Design by design: reworking a minibinder against a PqqD family protein

The target is a PqqD family protein from Sulfolobaceae, possibly one domain of a longer chain.

Target: MKKFDDCCNPKRESASDFLMSQKYVGRNLEGYKCEVIKTQKGNVQIFWKKEGEKIDLRYYSPSCFTTKIALEALCEWINNGEVKNAKEAIEKLSKIKGYKITEDVKNLVYEIFTRVI

Starting binder, the first reference: QQQQQQQADQETAEFFARIKKQVKNPKGYHEYAQQQVEKVLEVEEKTGSTSEEALMELLEKKQKQ

A model of the two together, with the target as the first chain:
Amino acid sequence: MKKFDDCCNPKRESASDFLMSQKYVGRNLEGYKCEVIKTQKGNVQIFWKKEGEKIDLRYYSPSCFTTKIALEALCEWINNGEVKNAKEAIEKLSKIKGYKITEDVKNLVYEIFTRVI
Amino acid sequence: QQQQQQQADQETAEFFARIKKQVKNPKGYHEYAQQQVEKVLEVEEKTGSTSEEALMELLEKKQKQ
């Protein structure tokens, strides 16, 4: 039986889960800080603002599933307070089903934390 | 830049739409989609290509078989 009405969003665990439901792609970005981060797959744009302790991180990704999955997962975890630093984020990315983290993605994660946190 | 992201989002949606058409039995859709995503990720890692280039490579291999 499918999950229904348990008051929580289904937990995303696999690479395809993060691709199917891209919640954190940038929209309505007035007032956000913006940075471009160069990767081997192209330019990533990150957008963020802080309101007290809350972080609202969004992204634009190049056309690369590897990068899209990392950005979507990272935004979810940072925005929900699930990771505190780049090492924790890299560890969680390494546990996504069907996903093998690359050095290019690890660098992207460090660059994001340097700018946002 | 927003237009570029909108096209990238559409490409991802089209990928899943094509996978949905390839599956005869809806019960197998999510597992098949996961397998296809993993194939694209493997090609991206090995070749350094974009997801579009990786998908085209996978389609070319299917046509030869």
């Amino acid at each position: 039986m499918k999950k229904f009405d348990d008051c929580c969003n289904p937990k995303r665990e696999s690479a395809s889960d993060f691709l199917m439901s891209q919640k954190y792609v940038g929209r309505n970005l007035e007032g956000y800080k913006c940075e471009v981060i160069k990767t081997q797959k192209g330019n990533v744009q990150i957008f963020w603002k802080k309101e007290g302790e809350k972080i609202d991180l969004r992204y634009y990704s190049p056309s690369c599933f590897t990068t899209k999955i990392a950005l979507e997962a990272l935004c979810e975890w940072i925005n929900n307070g699930e990771v505190k630093n780049a090492k924790e984020a890299i560890e969680k990315l390494s546990k996504i089903k069907g996903y093998k983290i690359t050095e290019d993605v690890k660098n992207l994660v460090y660059e994001i934390f340097t700018r946002v946190i | 830049q927003q237009q570029q992201q909108q096209q990238a989002d559409q490409e991802t949606a089209e990928f899943f739409a094509r996978i949905k058409k390839q599956v005869k039995n809806p019960k197998g859709y999510h597992e098949y989609a996961q397998q296809q995503v993993e194939k694209v990720l493997e090609v991206e890692e090995k070749t350094g290509s974009t997801s579009e280039e990786a998908l085209m490579e996978l389609l070319e291999k299917k046509q030869k078989q």

Every structure and every binding outcome discussed here is a computer prediction; nothing has been measured.

1. The first design carries Q34->E + E44->D, both on the binder's helix 2, and is predicted to bind worse than the reference. The new E34 touches the target's S16 and forms a salt bridge with its K97. At position 44, though, the shorter aspartate keeps its bond to T66 but loses contact with F65 and the bonds to the backbone of F65 and T66. Losing that reach probably costs more than the salt bridge returns, though the pair was not separated. The reference stays.

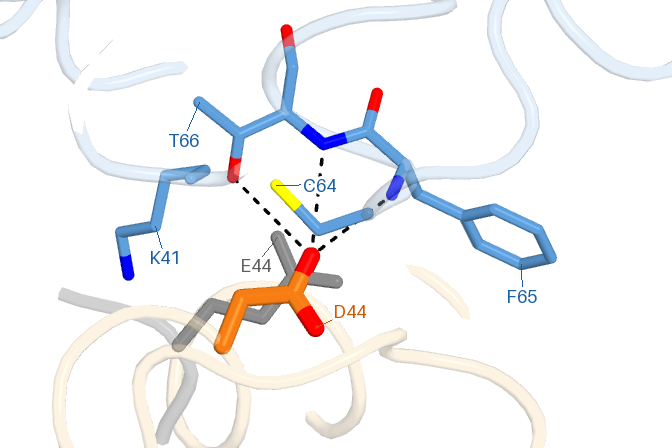
E44->D on the binder, old side chain gray and new one orange, beside the target's K41, C64, F65 and T66 in blue. The close-ups each come from a single predicted structure, whose polar contacts are dashed; a bond that most other predictions lack is treated as absent in the text.

2. Next come E38->D on helix 2 and S51->L in the loop before helix 3. The pair is predicted to be tolerated, with binding about level with the reference. D38 nearly loses touch with the target's G98. L51 gives up its side-chain hydrogen bonds to S63 but keeps the backbone one, and still lies against S63 and F65. Leucine's greasy contact with F65 may make up for the lost polar bonds. With no gain, neither change is kept.

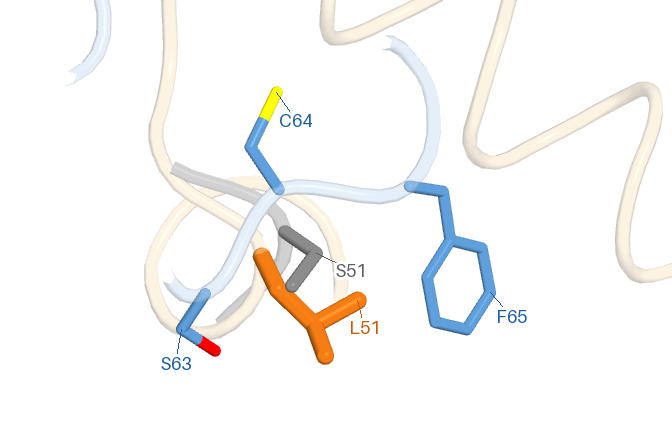
S51->L on the binder, with the target's S63, C64 and F65.

3. This design pairs E38->T with E44->Y, both on helix 2, and the modelled interaction gets weaker. T38 has little contact with the target's G98. Y44 still rests against C64 and F65, but every hydrogen bond E44 made, to K41, F65 and T66, is gone. A likely reason is that the bulky aromatic ring covers the surface without replacing the carboxylate's bonds. The reference holds.

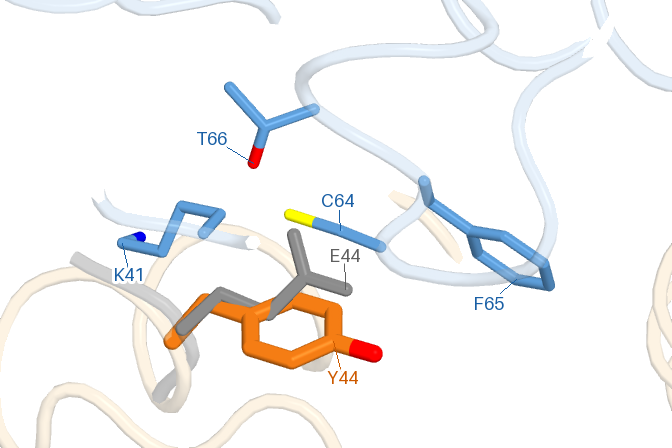
E44->Y on the binder, with the target's K41, C64, F65 and T66.

4. Now two tyrosines: F16->Y on helix 1 + A33->Y on helix 2. Together they are predicted to impair binding. F16 sits on the target's L19 and M20; Y16 keeps M20 but loses L19. Y33 gains contact with S16 and M20, while the neighbouring Y29 is pushed off M20. The added hydroxyl may suit this greasy patch poorly, and the second ring seems to displace a contact as well as add some. Neither change goes forward.

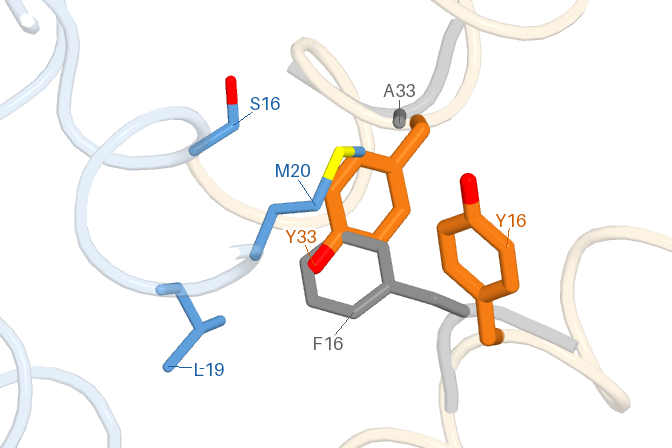
F16->Y and A33->Y on the binder, with the target's S16, L19 and M20.

5. Here A8->G on helix 1 joins E44->D on helix 2, for a predicted loss. G8 drops its backbone hydrogen bond to the target's K68. D44 gains a salt bridge with K41 and still bonds to T66, yet it again loses F65. The E44->D change has now appeared in two weaker designs with different partners, which makes the shorter acid a suspect, not a proven cause. The reference is unchanged.

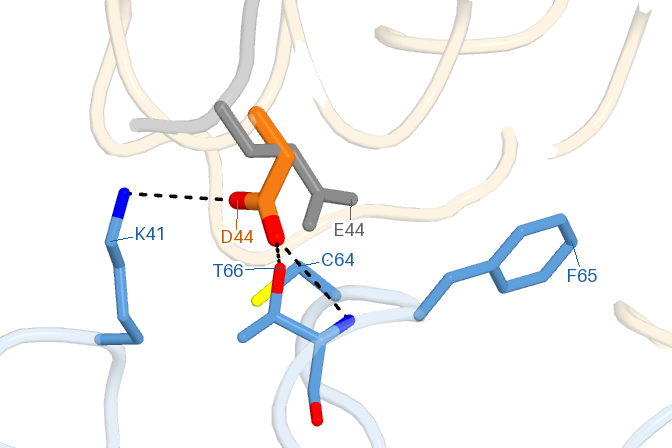
E44->D on the binder, with the target's K41, C64, F65 and T66.

6. A8->G returns, this time with G48->A in the loop after helix 2, and the prediction is no real change. G8 swaps its backbone bond from the target's K68 to R27, and the binder's D9 picks up a hydrogen bond to Q22. Position 48 has only slight contact with K41 either way. The new bonds may offset the lost ones, including some between S51 and S63. The reference stays as it was.

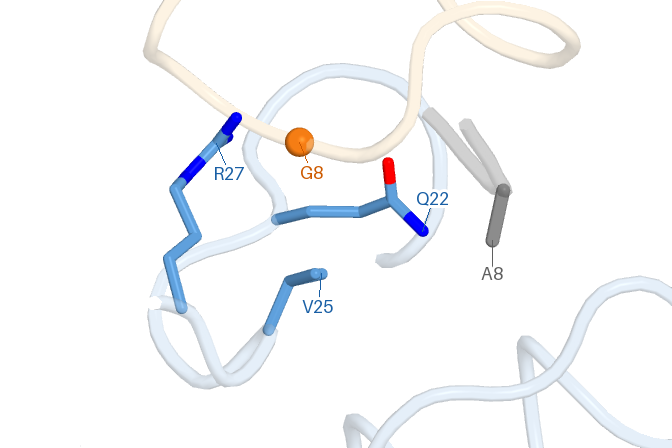
A8->G, with the old binder laid onto the new pose, near the target's Q22, V25 and R27.

7. Two prolines enter helix 1: Q2->P + E11->P. They are predicted to be tolerated, at about the level of the reference. P11 cannot replace E11's side-chain hydrogen bond to the target's S63, and P2 touches nothing lasting. D9, however, now bonds to Q22 and forms a salt bridge with K68, an opposite-charge pairing that may compensate. Neither proline is carried forward.

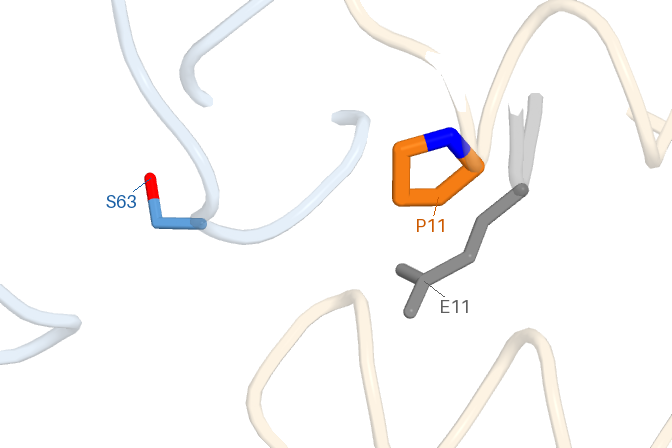
E11->P on the binder, with the target's S63.

8. The next design trims two side chains, V40->A on helix 2 + L55->V on helix 3, and gives a predicted gain. A40 still touches the target's F65, and V55 now reaches F65 where L55 made no contact. Nearby, E52 gains contact with S63 and a bond to the backbone of C64, although E44 and S51 lose some backbone bonds. Smaller side chains may let the helices settle closer around F65, but the two changes were never split. Both are kept, and this design becomes the reference.

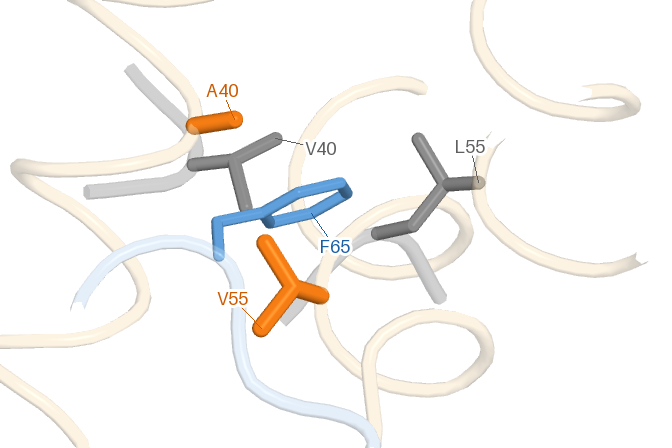
V40->A and L55->V on the binder, around the target's F65.

9. From the new reference, Q7->G + Q10->P alter helix 1, and the result is predicted to bind worse. Neither original glutamine touches the target, and the replacements add only faint contact. The losses are next door: Q5 leaves the target's V25 and Y60, and Q1 leaves its Q45. Glycine loosens helices and proline interrupts them, so a disturbed helix is a plausible cause, despite new D9 bonds to Q22 and K68. Both are dropped.

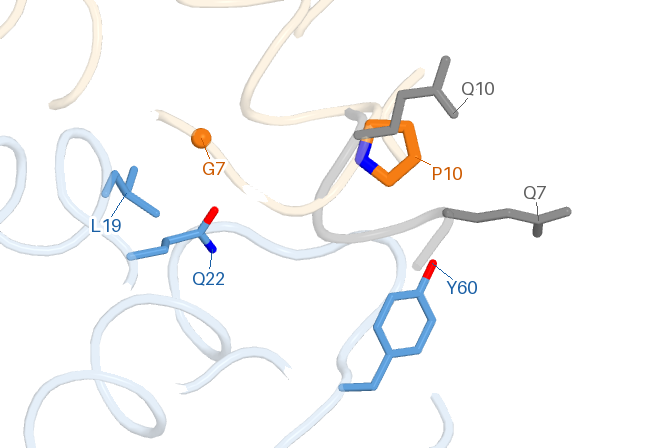
Q7->G and Q10->P, with the old binder laid onto the new pose, near the target's L19, Q22 and Y60.

10. Three changes arrive at once: Q5->W + T12->A on helix 1, and Q34->D on helix 2. The predicted loss is large. W5 spreads over the target's V25, G26, R27, L29 and Y60, and D34 gains bonds to S14 and S16 and a salt bridge with K97. But D34 also sits close to D17, a like charge, and A12 can no longer hydrogen-bond to K68. Extra contacts evidently do not guarantee a better prediction, and no single change can be blamed. The reference remains.

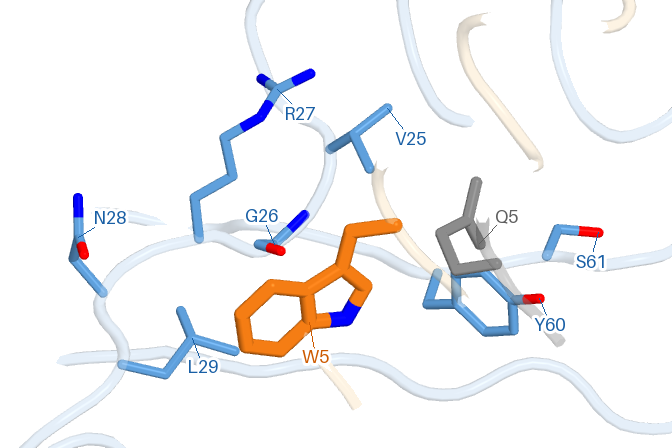
Q5->W on the binder, with the target's V25, G26, R27, N28, L29, Y60 and S61.

11. Another triple follows: Q1->N at the start of the chain, E11->M on helix 1 and E45->Q on helix 2. It is predicted to be advantageous. N1 bonds through its backbone to the target's Q45. M11 gives up E11's bond to S63 for slight contact. The binder's new Q45 trades a salt bridge with K100 for hydrogen bonds to T66 and the backbone of K100, plus contact with T102. The neutral amide may suit this polar edge, but the credit is shared. All three changes are kept in the new reference.

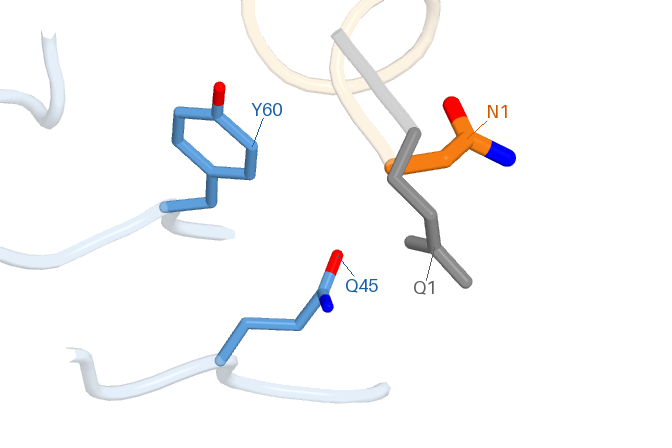
Q1->N on the binder, with the target's Q45 and Y60.

12. Q7->G + T12->A, both on helix 1, is predicted to be badly damaging. T12 touches the target's L19 and hydrogen-bonds to Q22 and K68; A12 keeps only L19. Alanine has no hydroxyl to make those bonds, a likely part of the loss. The start of the helix also lets go of Y60, which might trace to the glycine. The reference stands.

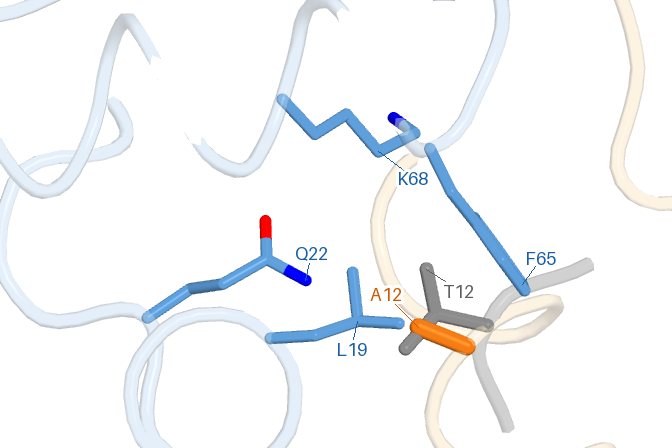
T12->A on the binder, with the target's L19, Q22, F65 and K68.

13. This design combines Q2->H on helix 1 with E38->V and Q45->D on helix 2, and the modelled interaction weakens. H2 has less contact with the target's Y60, while V38 still touches G98. D45 loses everything Q45 had: the bonds to T66 and K100 and the contact with T102. The shorter side chain probably falls short, though three changes share the result. None is kept.

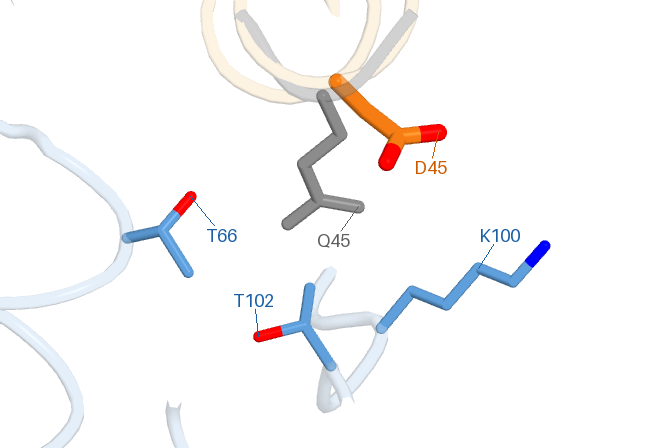
Q45->D on the binder, with the target's T66, K100 and T102.

14. G48->A in the loop + E52->L on helix 3 brings a large predicted loss. E52 bonds to the target's S63 and to the backbone of F65, and forms a salt bridge with K68. L52 still lies against S63 and F65 but has no charge or hydrogen-bonding group to offer. A8 and T12 also lose their bonds to K68. The missing acid is the likelier cause, since G48->A was tolerated earlier beside A8->G. The reference is unchanged.

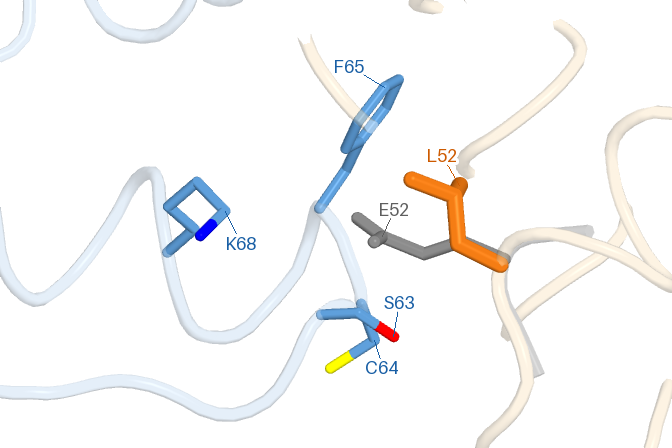
E52->L on the binder, with the target's S63, C64, F65 and K68.

15. Two helix 2 changes, H30->K + T47->Q, are predicted to impair binding. K30 forms a salt bridge with the target's D17, where H30 had only slight contact with M20. Position 47 touches nothing before or after. The one recorded loss is the backbone bond from S49 to K41, and the contacts do not really explain the result. The reference is retained.

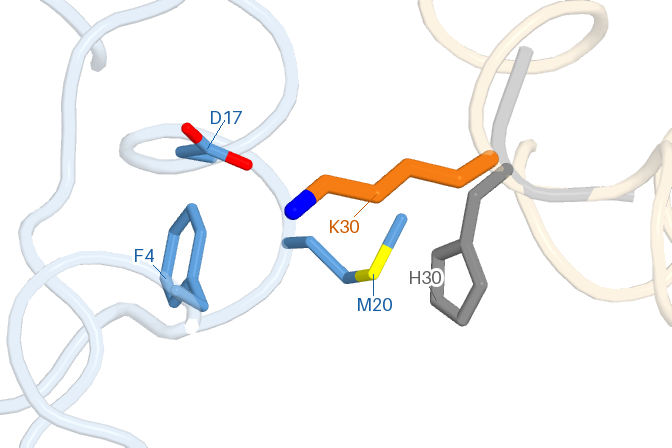
H30->K on the binder, with the target's F4, D17 and M20.

16. Here Q4->P + M11->P on helix 1 join Q34->D on helix 2, and binding is predicted to be far worse. P4 loses Q4's side-chain bond to the backbone of the target's N43, and N1, Q2 and Q5 lose contacts too. D34 gains bonds to S14 and S16. Proline's side chain cannot hydrogen-bond, which accounts for the loss at N43, but not necessarily for the whole drop. All three are dropped.

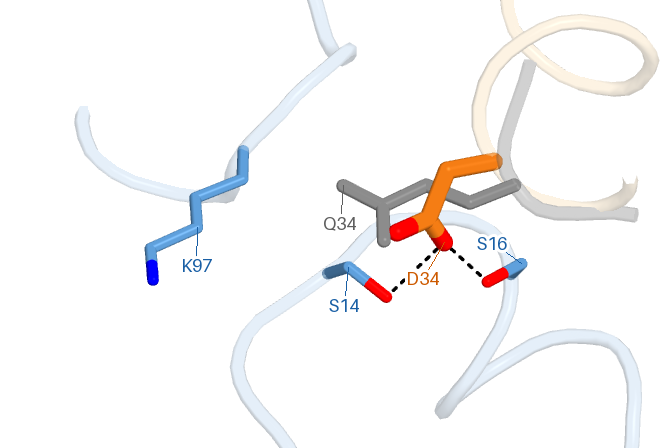
Q34->D on the binder, with the target's S14, S16 and K97.

17. Q5->W + Q7->G, both on helix 1, is predicted to bind worse. Q5 touches the target's V25 and Y60 and bonds to the backbone of S61; W5 here holds on to nothing. N1 and Q2 lose their contacts as well. The large ring may simply not fit where the slimmer, polar glutamine did, though the glycine could contribute. The reference stays.

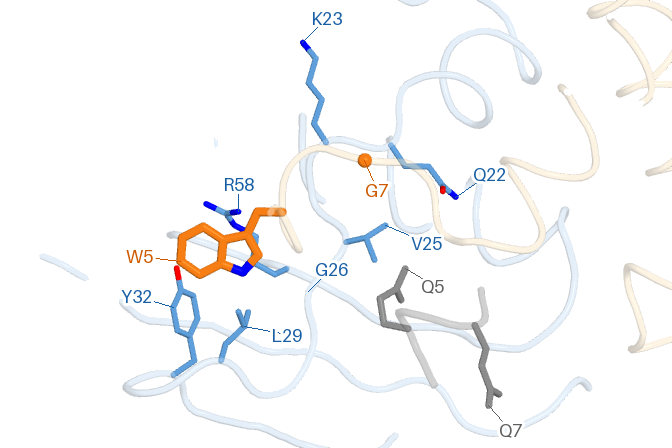
Q5->W and Q7->G, with the old binder laid onto the new pose, near the target's Q22, K23, V25, G26, L29, Y32 and R58.

18. F16->N on helix 1 + E44->K on helix 2 is predicted to be severely damaging. The model cannot place this binder reliably, so its new contacts cannot be read. In the reference, F16 covers the target's L19 and M20, and E44 bonds to F65 and T66. Putting a polar group on the greasy patch and reversing the charge at 44 plausibly hurts, but the shares are unknown. Neither is adopted.

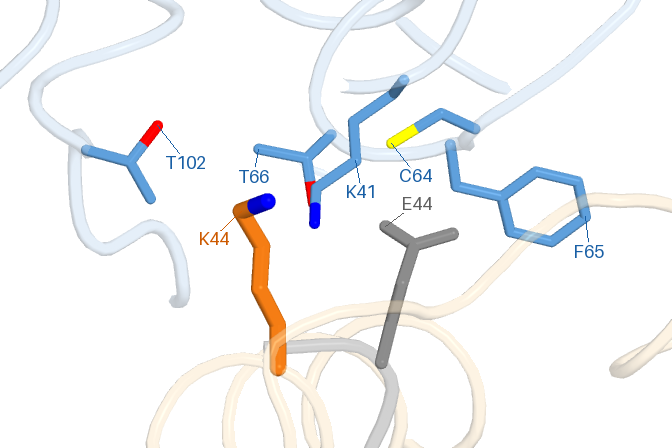
E44->K on the binder, with the target's K41, C64, F65, T66 and T102.

19. N1->D at the start of the chain + E52->Y on helix 3 gives another large predicted loss. D1 keeps the backbone bond to the target's Q45. Y52 keeps none of E52's contacts with S63, C64, F65 and K68, and F15 and M56 lose theirs with L19 and F65. The missing negative charge opposite K68 is a likely reason. The reference does not move.

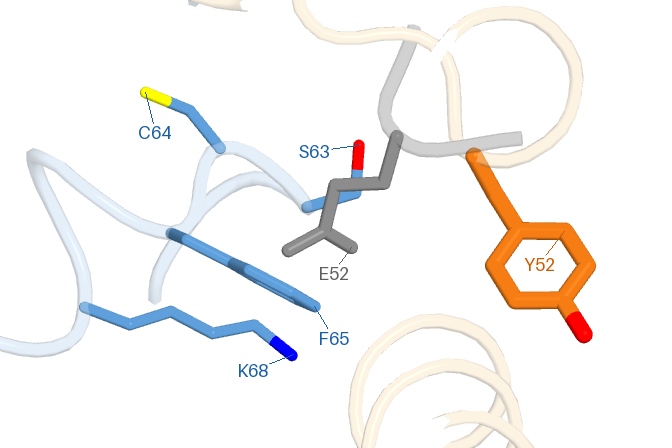
E52->Y on the binder, with the target's S63, C64, F65 and K68.

The best design overall is therefore the one from paragraph 11. It carries Q1->N, E11->M, V40->A, E45->Q and L55->V, and is predicted to bind far better than the starting binder.

Final binder: NQQQQQQADQMTAEFFARIKKQVKNPKGYHEYAQQQVEKALEVEQKTGSTSEEAVMELLEKKQKQ

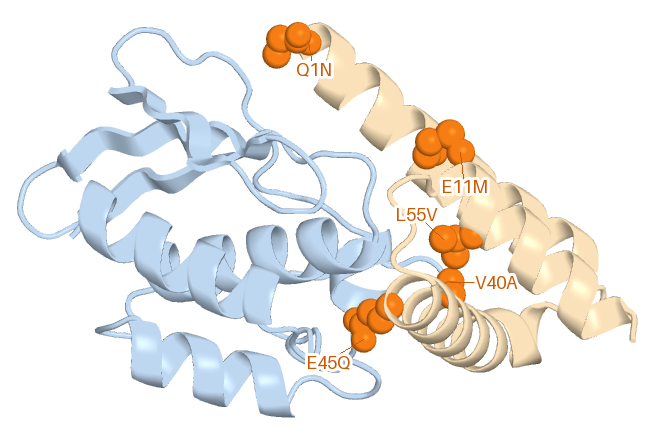
The whole final complex, target pale blue and binder pale orange, with the side chains that differ from the start shown as orange spheres.

What does this target want from a binder? The predictions favor a greasy core with precise polar contacts around it. Aromatic F16 covers the target's L19 and M20, and both replacements, tyrosine and asparagine, came in weaker designs. Around F65, small side chains at 40 and 55 arrived together with a gain.

Acids matter at two positions. At 44, the predictions favor glutamate's full length and charge: aspartate, tyrosine and lysine all came in weaker designs, each time with a partner change. At 52, glutamate pairs with K68 and bonds near S63 and F65; leucine and tyrosine each accompanied a large loss.

On helix 1, keep T12 for its bonds to Q22 and K68, and a slim, polar glutamine at 5. Alanine at 12 and tryptophan at 5 appeared only in weaker designs, once together. At 45, glutamine came with a gain and aspartate with a loss, both in company.

Be wary of glycine at 7 and of acids at 34, which never appeared in a design that held level, though always alongside other changes. Prolines in helix 1 gave mixed results. Positions 8, 48 and 51 look more forgiving. Finally, don't count contacts alone: a new salt bridge at 30 or 34 did not rescue its design.